Interviewer: What does it take to grip a site where small and nonpolar residues lie among arginines and lysines? The target is a Clostridiaceae bacterium protein with a ribosomal eL8/eL30/eS12/Gadd45 domain.

Its sequence is: MTRQRQINRKVSSPEKAEPEAVWRMLGLAARAGRVLIGVEGVAKAVRRHKAQLVILAADAAADTAQKAKRLCQQAGVPIRQFGTKNEIGHWTGHTARAIAAVLDDGFGRRLTTLIDQIIEPAGKDRQMNNDVNTTLGG

The starting minibinder is: DEELEREAEERARGGPPLTREELELILELLAEVLREARERAEELERRGAPPEEIRRARERYEDLRRFVRSIVERYRRQQ

Co-folded model of the target and the binder:
Amino acid sequence: MTRQRQINRKVSSPEKAEPEAVWRMLGLAARAGRVLIGVEGVAKAVRRHKAQLVILAADAAADTAQKAKRLCQQAGVPIRQFGTKNEIGHWTGHTARAIAAVLDDGFGRRLTTLIDQIIEPAGKDRQMNNDVNTTLGG
Amino acid sequence: DEELEREAEERARGGPPLTREELELILELLAEVLREARERAEELERRGAPPEEIRRARERYEDLRRFVRSIVERYRRQQ
């Protein structure tokens, strides 16, 4: 008997999106039939202007990443590097995949916003820039 | 071409049935997207935009409507 329904904790919603929110949304898009995965399908979607967002795994092979970035830049398609091949595969219902294209504008915009909320706030620390820093030991 | 969308739909069918929570989230998102698509098509028509732009906006709106219906039907069948 599992009547455990107390979801009192959603009150602690974070001020920024959590990675799980991205994965749940990508999974929903895939379940709705609006995600293509794999290099060939994604490349076609980008060239035909059907892709609204491309998600590239952080551990994708460099050659794959470079091709994806070039194609998206040429077509004006947003591309974001997020997650691993295993995560993309898992949440889209497949084995590990380096790249996915979201074909629907609504899902694409929302995913882009969620990813940017995760990456950009944390990313401002990486831009410390006094770092080439002069504090050498010498 | 509709080949890419058909391929994506085939892959979706390989997964487990939609849950009610998934359906509700999808429909909430799509309601906003549908409104935006409809308003865009109406705006282009009102301004007398080039015919191809109007056609593409109308096709996107119709495509979204078909998409919503297909998701609801898929959910209903698995109940």
């Amino acid at each position: 008997m599992t009547r455990q329904r107390q979801i009192n904790r959603k009150v602690s919603s974070p001020e920024k999106a959590e990675p799980e929110a991205v994965w749940r949304m990508l999974g929903l898009a895939a379940r709705a039939g609006r995600v293509l995965i794999g290099v060939e399908g994604v490349a076609k979607a980008v060239r035909r202007h059907k892709a609204q967002l491309v998600i590239l795994a952080a551990d994708a092979a460099a050659d794959t990443a470079q091709k994806a970035k070039r194609l998206c830049q040429q077509a004006g398609v947003p591309i974001r590097q997020f997650g691993t091949k295993n995560e993309i595969g898992h949440w889209t219902g497949h084995t590990a995949r380096a790249i996915a294209a979201v074909l629907d504008d609504g899902f694409g915009r929302r995913l882009t916003t969620l990813i940017d909320q995760i990456i950009e706030p944390a990313g401002k620390d990486r831009q410390m820039n006094n770092d080439v820093n002069t504090t050498l030991g010498g | 071409d509709e080949e890419l969308e058909r391929e994506a739909e085939e892959r979706a069918r390989g997964g487990p049935p939609l849950t009610r929570e998934e359906l509700e989230l999808i429909l909430e998102l799509l309601a906003e997207v549908l409104r935006e698509a409809r308003e865009r098509a109406e705006e282009l028509e009102r301004r007398g935009a080039p015919p191809e732009e109007i056609r593409r906006a109308r096709e996107r709106y119709e495509d979204l409507r078909r998409f919503v219906r297909s998701i609801v039907e898929r959910y209903r069948r698995q109940q």

Designer: A binder has to cover nonpolar surface while accommodating the charges around it. Every structure and binding outcome here is a computer prediction, not a measurement.

Interviewer: Each mutant is compared with the running best, initially the starting design. What does E9W do in the binder's first helix?

Designer: It is predicted to diminish binding. E9 lies against target G33 and forms a salt bridge with target R34. Tryptophan removes the charge and adds bulk, but no reliable pose emerges to show which matters.

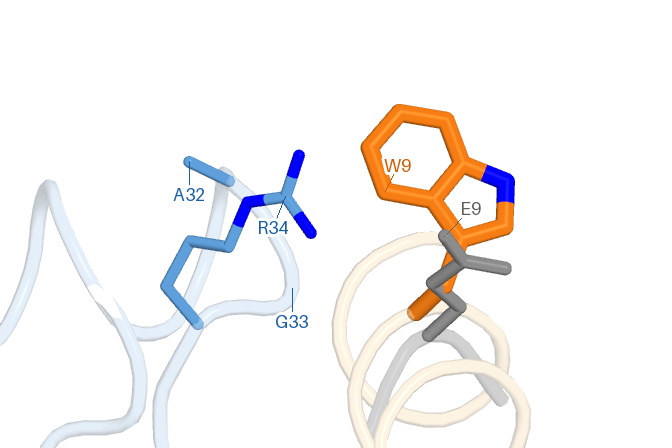
E9W near target A32, G33 and R34, with old side chains gray, new ones orange and target residues blue. In every panel, a dashed line is a polar contact in that particular model; the text goes by what most predictions agree on, which may be fewer bonds.

Interviewer: What about L4E/E9N, in the same helix?

Designer: Predicted binding is weaker. L4 rests on target L36, K44, A45 and K50, a patch that may prefer leucine to a charge. However, E9 also loses its charge, and the pose is uncertain, so neither replacement can be singled out.

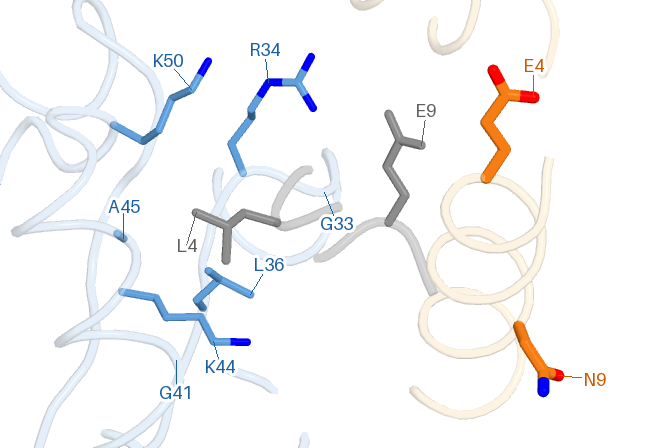
L4E/E9N overlaid on the earlier pose, near target G33, R34, L36, K44, A45 and K50.

Interviewer: And L29N, in the second helix?

Designer: Computed binding goes down, with no dependable pose. Leucine sits against target F107 and R110, and a polar amide is probably a poor partner for that aromatic ring.

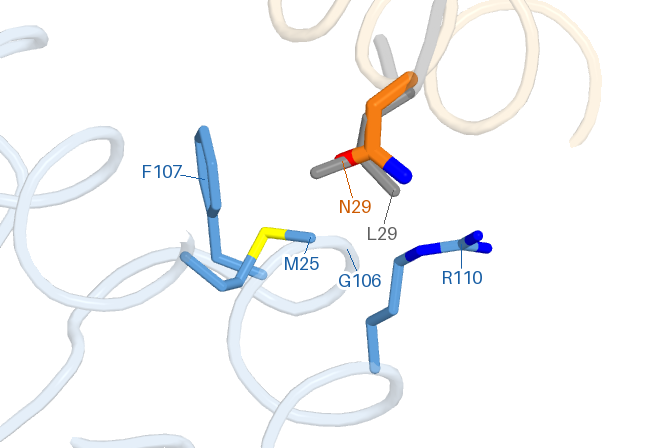
L29N overlaid on the earlier pose, near target M25, G106, F107 and R110.

Interviewer: How does L29V fare?

Designer: It brings a large predicted gain and becomes the running best. Valine keeps target F107 and R110 and adds G106. Nonpolar and branched close to the backbone, it may nestle more closely than leucine.

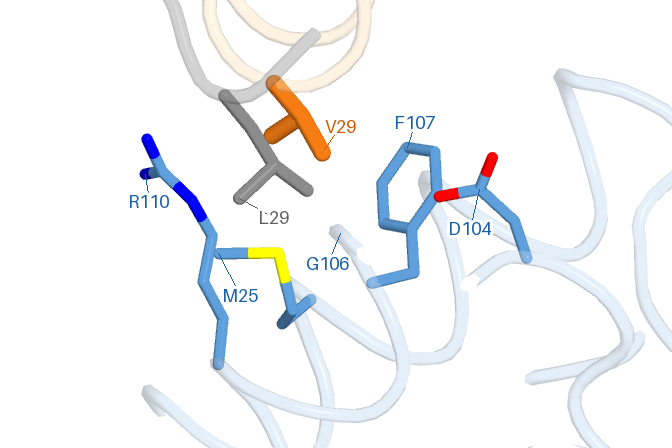
L29V beside target M25, G106, F107 and R110.

Interviewer: What does G15L/V29I do?

Designer: Predicted binding is stronger, and both replacements carry forward. In the loop after the first helix, glycine has no stable contact, whereas L15 reaches target A30, R31 and G93. I29 keeps valine's partners and adds target M25, while binder R11 picks up target I37. Either replacement could help by burying more surface.

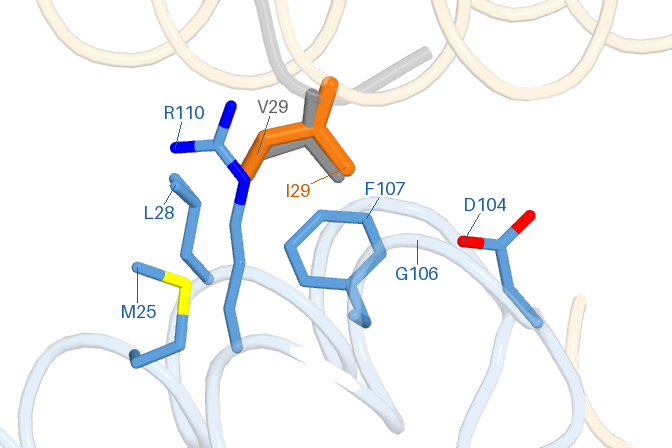
V29I beside target M25, G106, F107 and R110.

Interviewer: How about V33A/R60P, in the second and third helices?

Designer: The pair is predicted to diminish binding sharply. V33 only grazes target D104, D105 and G106, while R60 forms a salt bridge with D105. Neither new residue holds a contact. Proline may also disrupt its helix, though the effects cannot be separated.

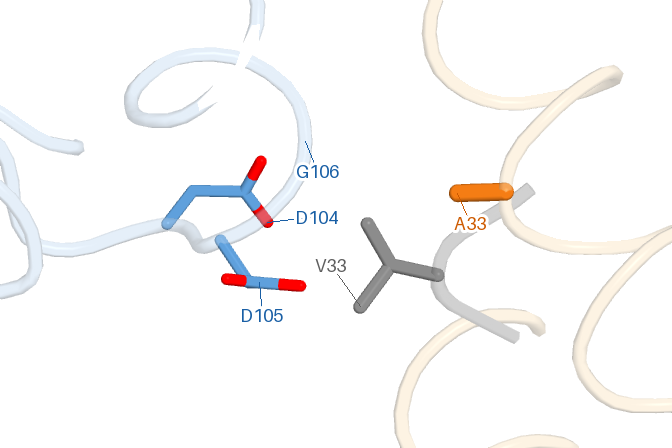
V33A beside target D104, D105 and G106.

Interviewer: And L15K/E22Q?

Designer: Computed binding goes far down, and the pose is unreliable. L15 and the second helix's E22 both meet target R31, the glutamate through a salt bridge, and E22 also touches target L28. Adding a positive charge while removing a negative one plausibly disfavors that arginine.

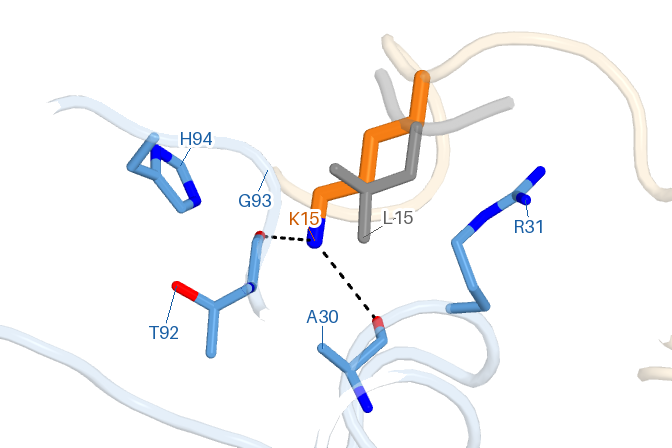
L15K near target A30, R31 and G93.

Interviewer: What happens with F67H, in the third helix?

Designer: It is predicted to boost binding and joins the running best. Phenylalanine simply leans on target A32 and R34. Histidine lies against G33 and R34 and hydrogen bonds to both R34 and the A32 backbone, so a polar ring seems to suit this edge. Elsewhere, binder L30 gains target F107, while L4 and E5 lose target K50.

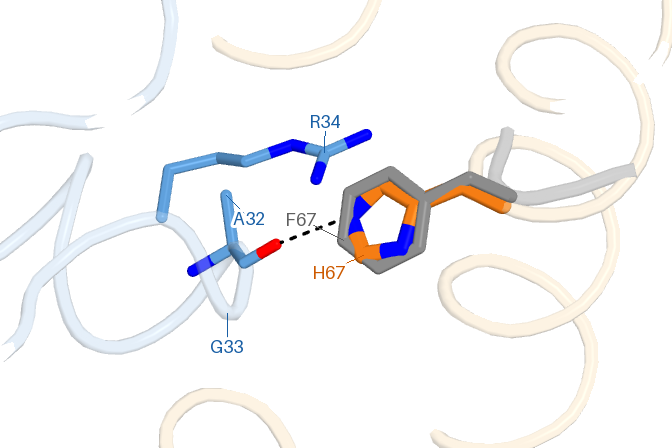
F67H beside target A32, G33 and R34.

Interviewer: What about L15I/E22K?

Designer: There is a large predicted loss, without a trustworthy pose. Lysine puts a like charge where E22 pairs with target R31. Repulsion is a reasonable guess, but isoleucine may also fit target A30 and R31 less well than L15.

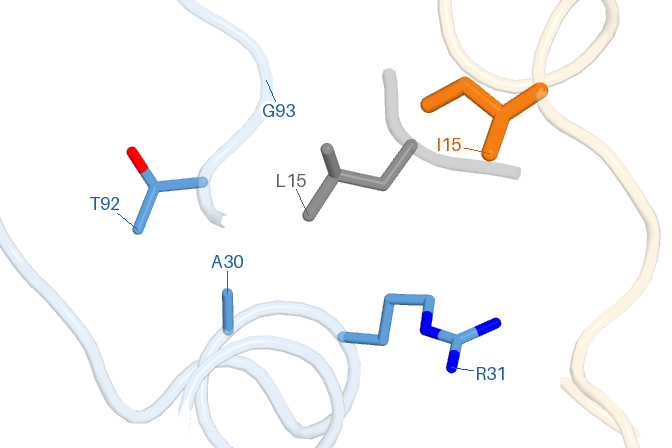
L15I overlaid on the earlier pose, near target A30, R31, T92 and G93.

Interviewer: And I26K, in the second helix?

Designer: Predicted binding is much weaker. I26 covers target L28, A32 and F107, all nonpolar. Burying a charge there would probably be costly, although no convincing pose shows where lysine goes.

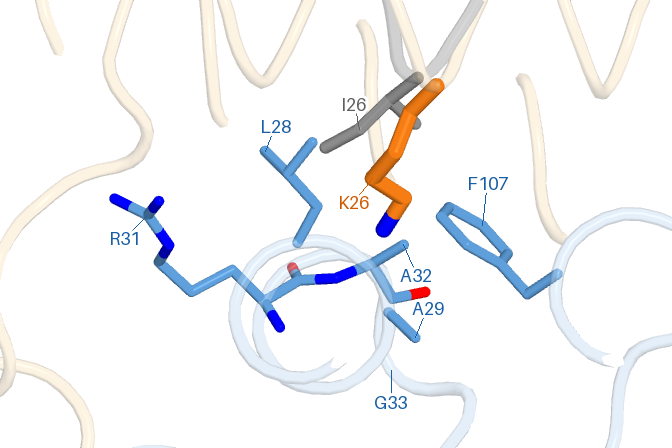
I26K overlaid on the earlier pose, near target L28, R31, A32 and F107.

Interviewer: What does E9A do?

Designer: Computed binding is essentially unchanged, so E9 stays. By now it only brushes target G33, and alanine makes no lasting contact. Binder L4 and L15 pick up target K50 and T92, respectively. The glutamate seems dispensable here, which hints that tryptophan's problem is bulk.

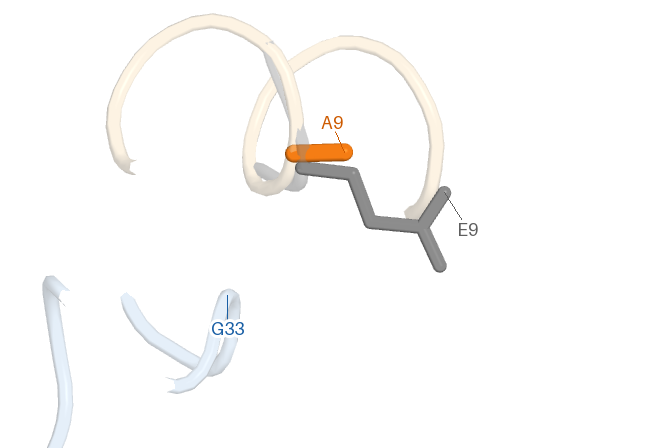
E9A beside target G33.

Interviewer: How does A8N/R11Y fare, in the first helix?

Designer: It gives a predicted loss. N8 keeps alanine's contacts with target G33 and L36 and hydrogen bonds to the G33 backbone. Y11 trades target I37 for H94 and a hydrogen bond to the T92 backbone. But binder L4, E7 and A12 lose target A45, L36 and R31, respectively, which may outweigh the new bonds.

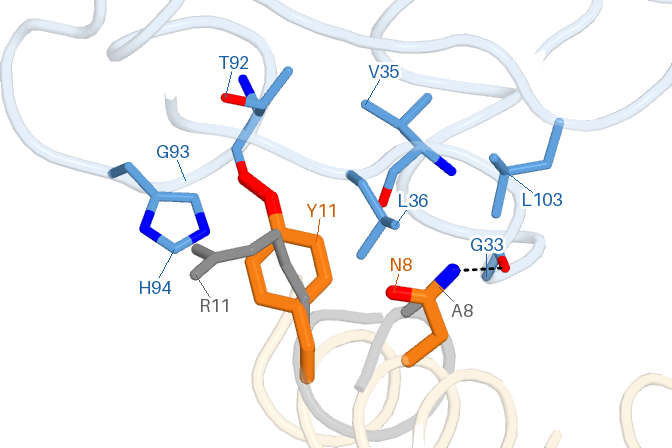
A8N/R11Y near target G33, L36, T92 and H94.

Interviewer: And A8M/R11H?

Designer: Computed binding goes up, making this the running best. M8 extends beyond target G33 and L36 to R34, V35 and L103. H11 leaves target I37, settles against G93 and H94, and hydrogen bonds to H94 and the T92 backbone. Binder V33 also gains target D105. A flexible nonpolar chain and a compact polar ring appear to fit, though their shares are unknown.

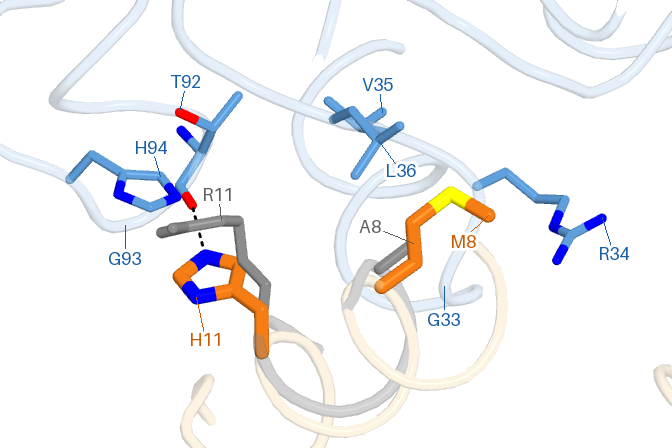
A8M/R11H near target G33, R34, V35, L36, T92, G93 and H94.

Interviewer: What comes of M8A/H67F?

Designer: Predicted binding is weaker. Alanine retains only target G33 and L36, and phenylalanine touches target A32 and R34 without histidine's hydrogen bonds. Several salt bridges shift, and binder R60 loses its bridge to target D105. Either reversion could be responsible.

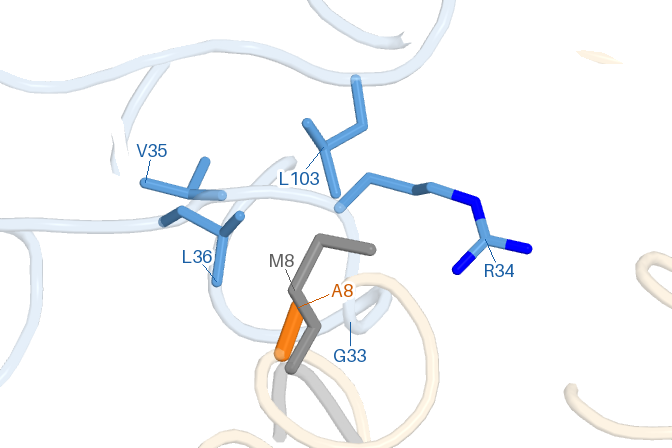
M8A near target G33, R34, V35, L36 and L103.

Interviewer: How about I29Q?

Designer: Computed binding goes down steeply. Of isoleucine's target partners, M25, G106, F107 and R110, glutamine keeps only F107. Distant contacts go too, including binder D1's salt bridge with target R48. As with asparagine, a polar amide seems ill suited to this patch.

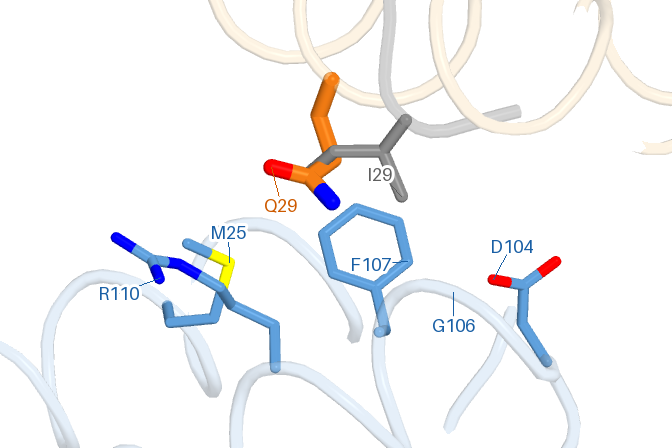
I29Q beside target M25, G106, F107 and R110.

Interviewer: And L18Y, in the loop?

Designer: It is predicted to diminish binding. Both residues lie against target R31, so the local contacts don't explain it. Farther off, binder D1 stops resting on target R48, and binder E32 loses its salt bridge with target R109.

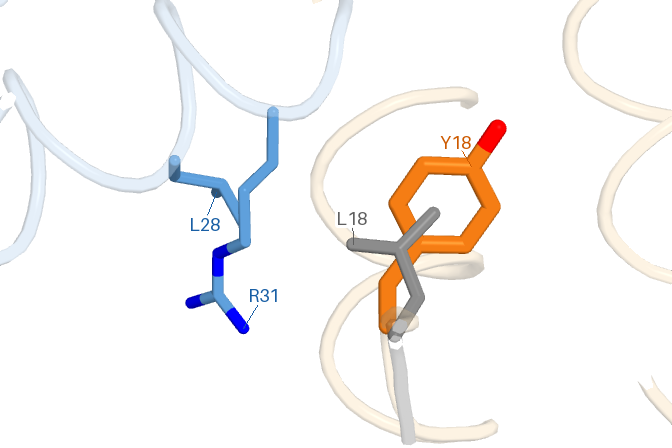
L18Y beside target L28 and R31.

Interviewer: What does H67F do by itself?

Designer: The result is a predicted loss. Phenylalanine touches only target R34 and cannot make histidine's hydrogen bonds, supporting the inference that they matter. Binder R60 and I71 also lose target D105 and A32, respectively. Since this replacement suffices for a loss, the paired reversion cannot establish M8's value.

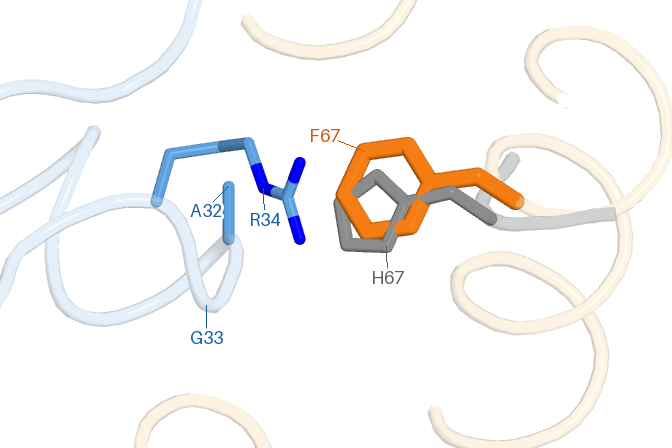
H67F beside target A32, G33 and R34.

Interviewer: Which design is best overall?

Designer: The one carrying A8M/R11H/G15L/L29I/F67H. It has a confidently modelled interface and far stronger predicted binding than the start.

Its sequence is: DEELEREMEEHARGLPPLTREELELILEILAEVLREARERAEELERRGAPPEEIRRARERYEDLRRHVRSIVERYRRQQ

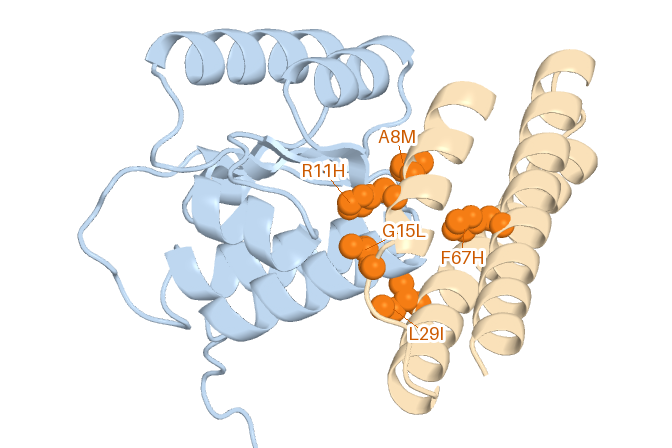
The final complex, with the target pale blue, the binder pale orange and side chains that differ from the start as orange spheres.

Interviewer: What does this target want from a binder?

Designer: The predictions favor nonpolar side chains at binder positions 26 and 29, covering target M25, L28, A32 and F107, with valine or isoleucine at 29. They also favor histidine at 67, hydrogen bonding to target R34 and the A32 backbone.

With support only from paired replacements, they favor methionine at 8 by target L36 and L103, histidine at 11 by target T92 and H94, and leucine at 15 and glutamate at 22 around target R31. Similar evidence supports keeping binder L4, V33 and R60.

They disfavor lysine at 26, amides at 29, tryptophan at 9, tyrosine at 18 and, probably, added positive charge beside target R31. New hydrogen bonds are not enough for a predicted gain, particularly when surrounding contacts slip.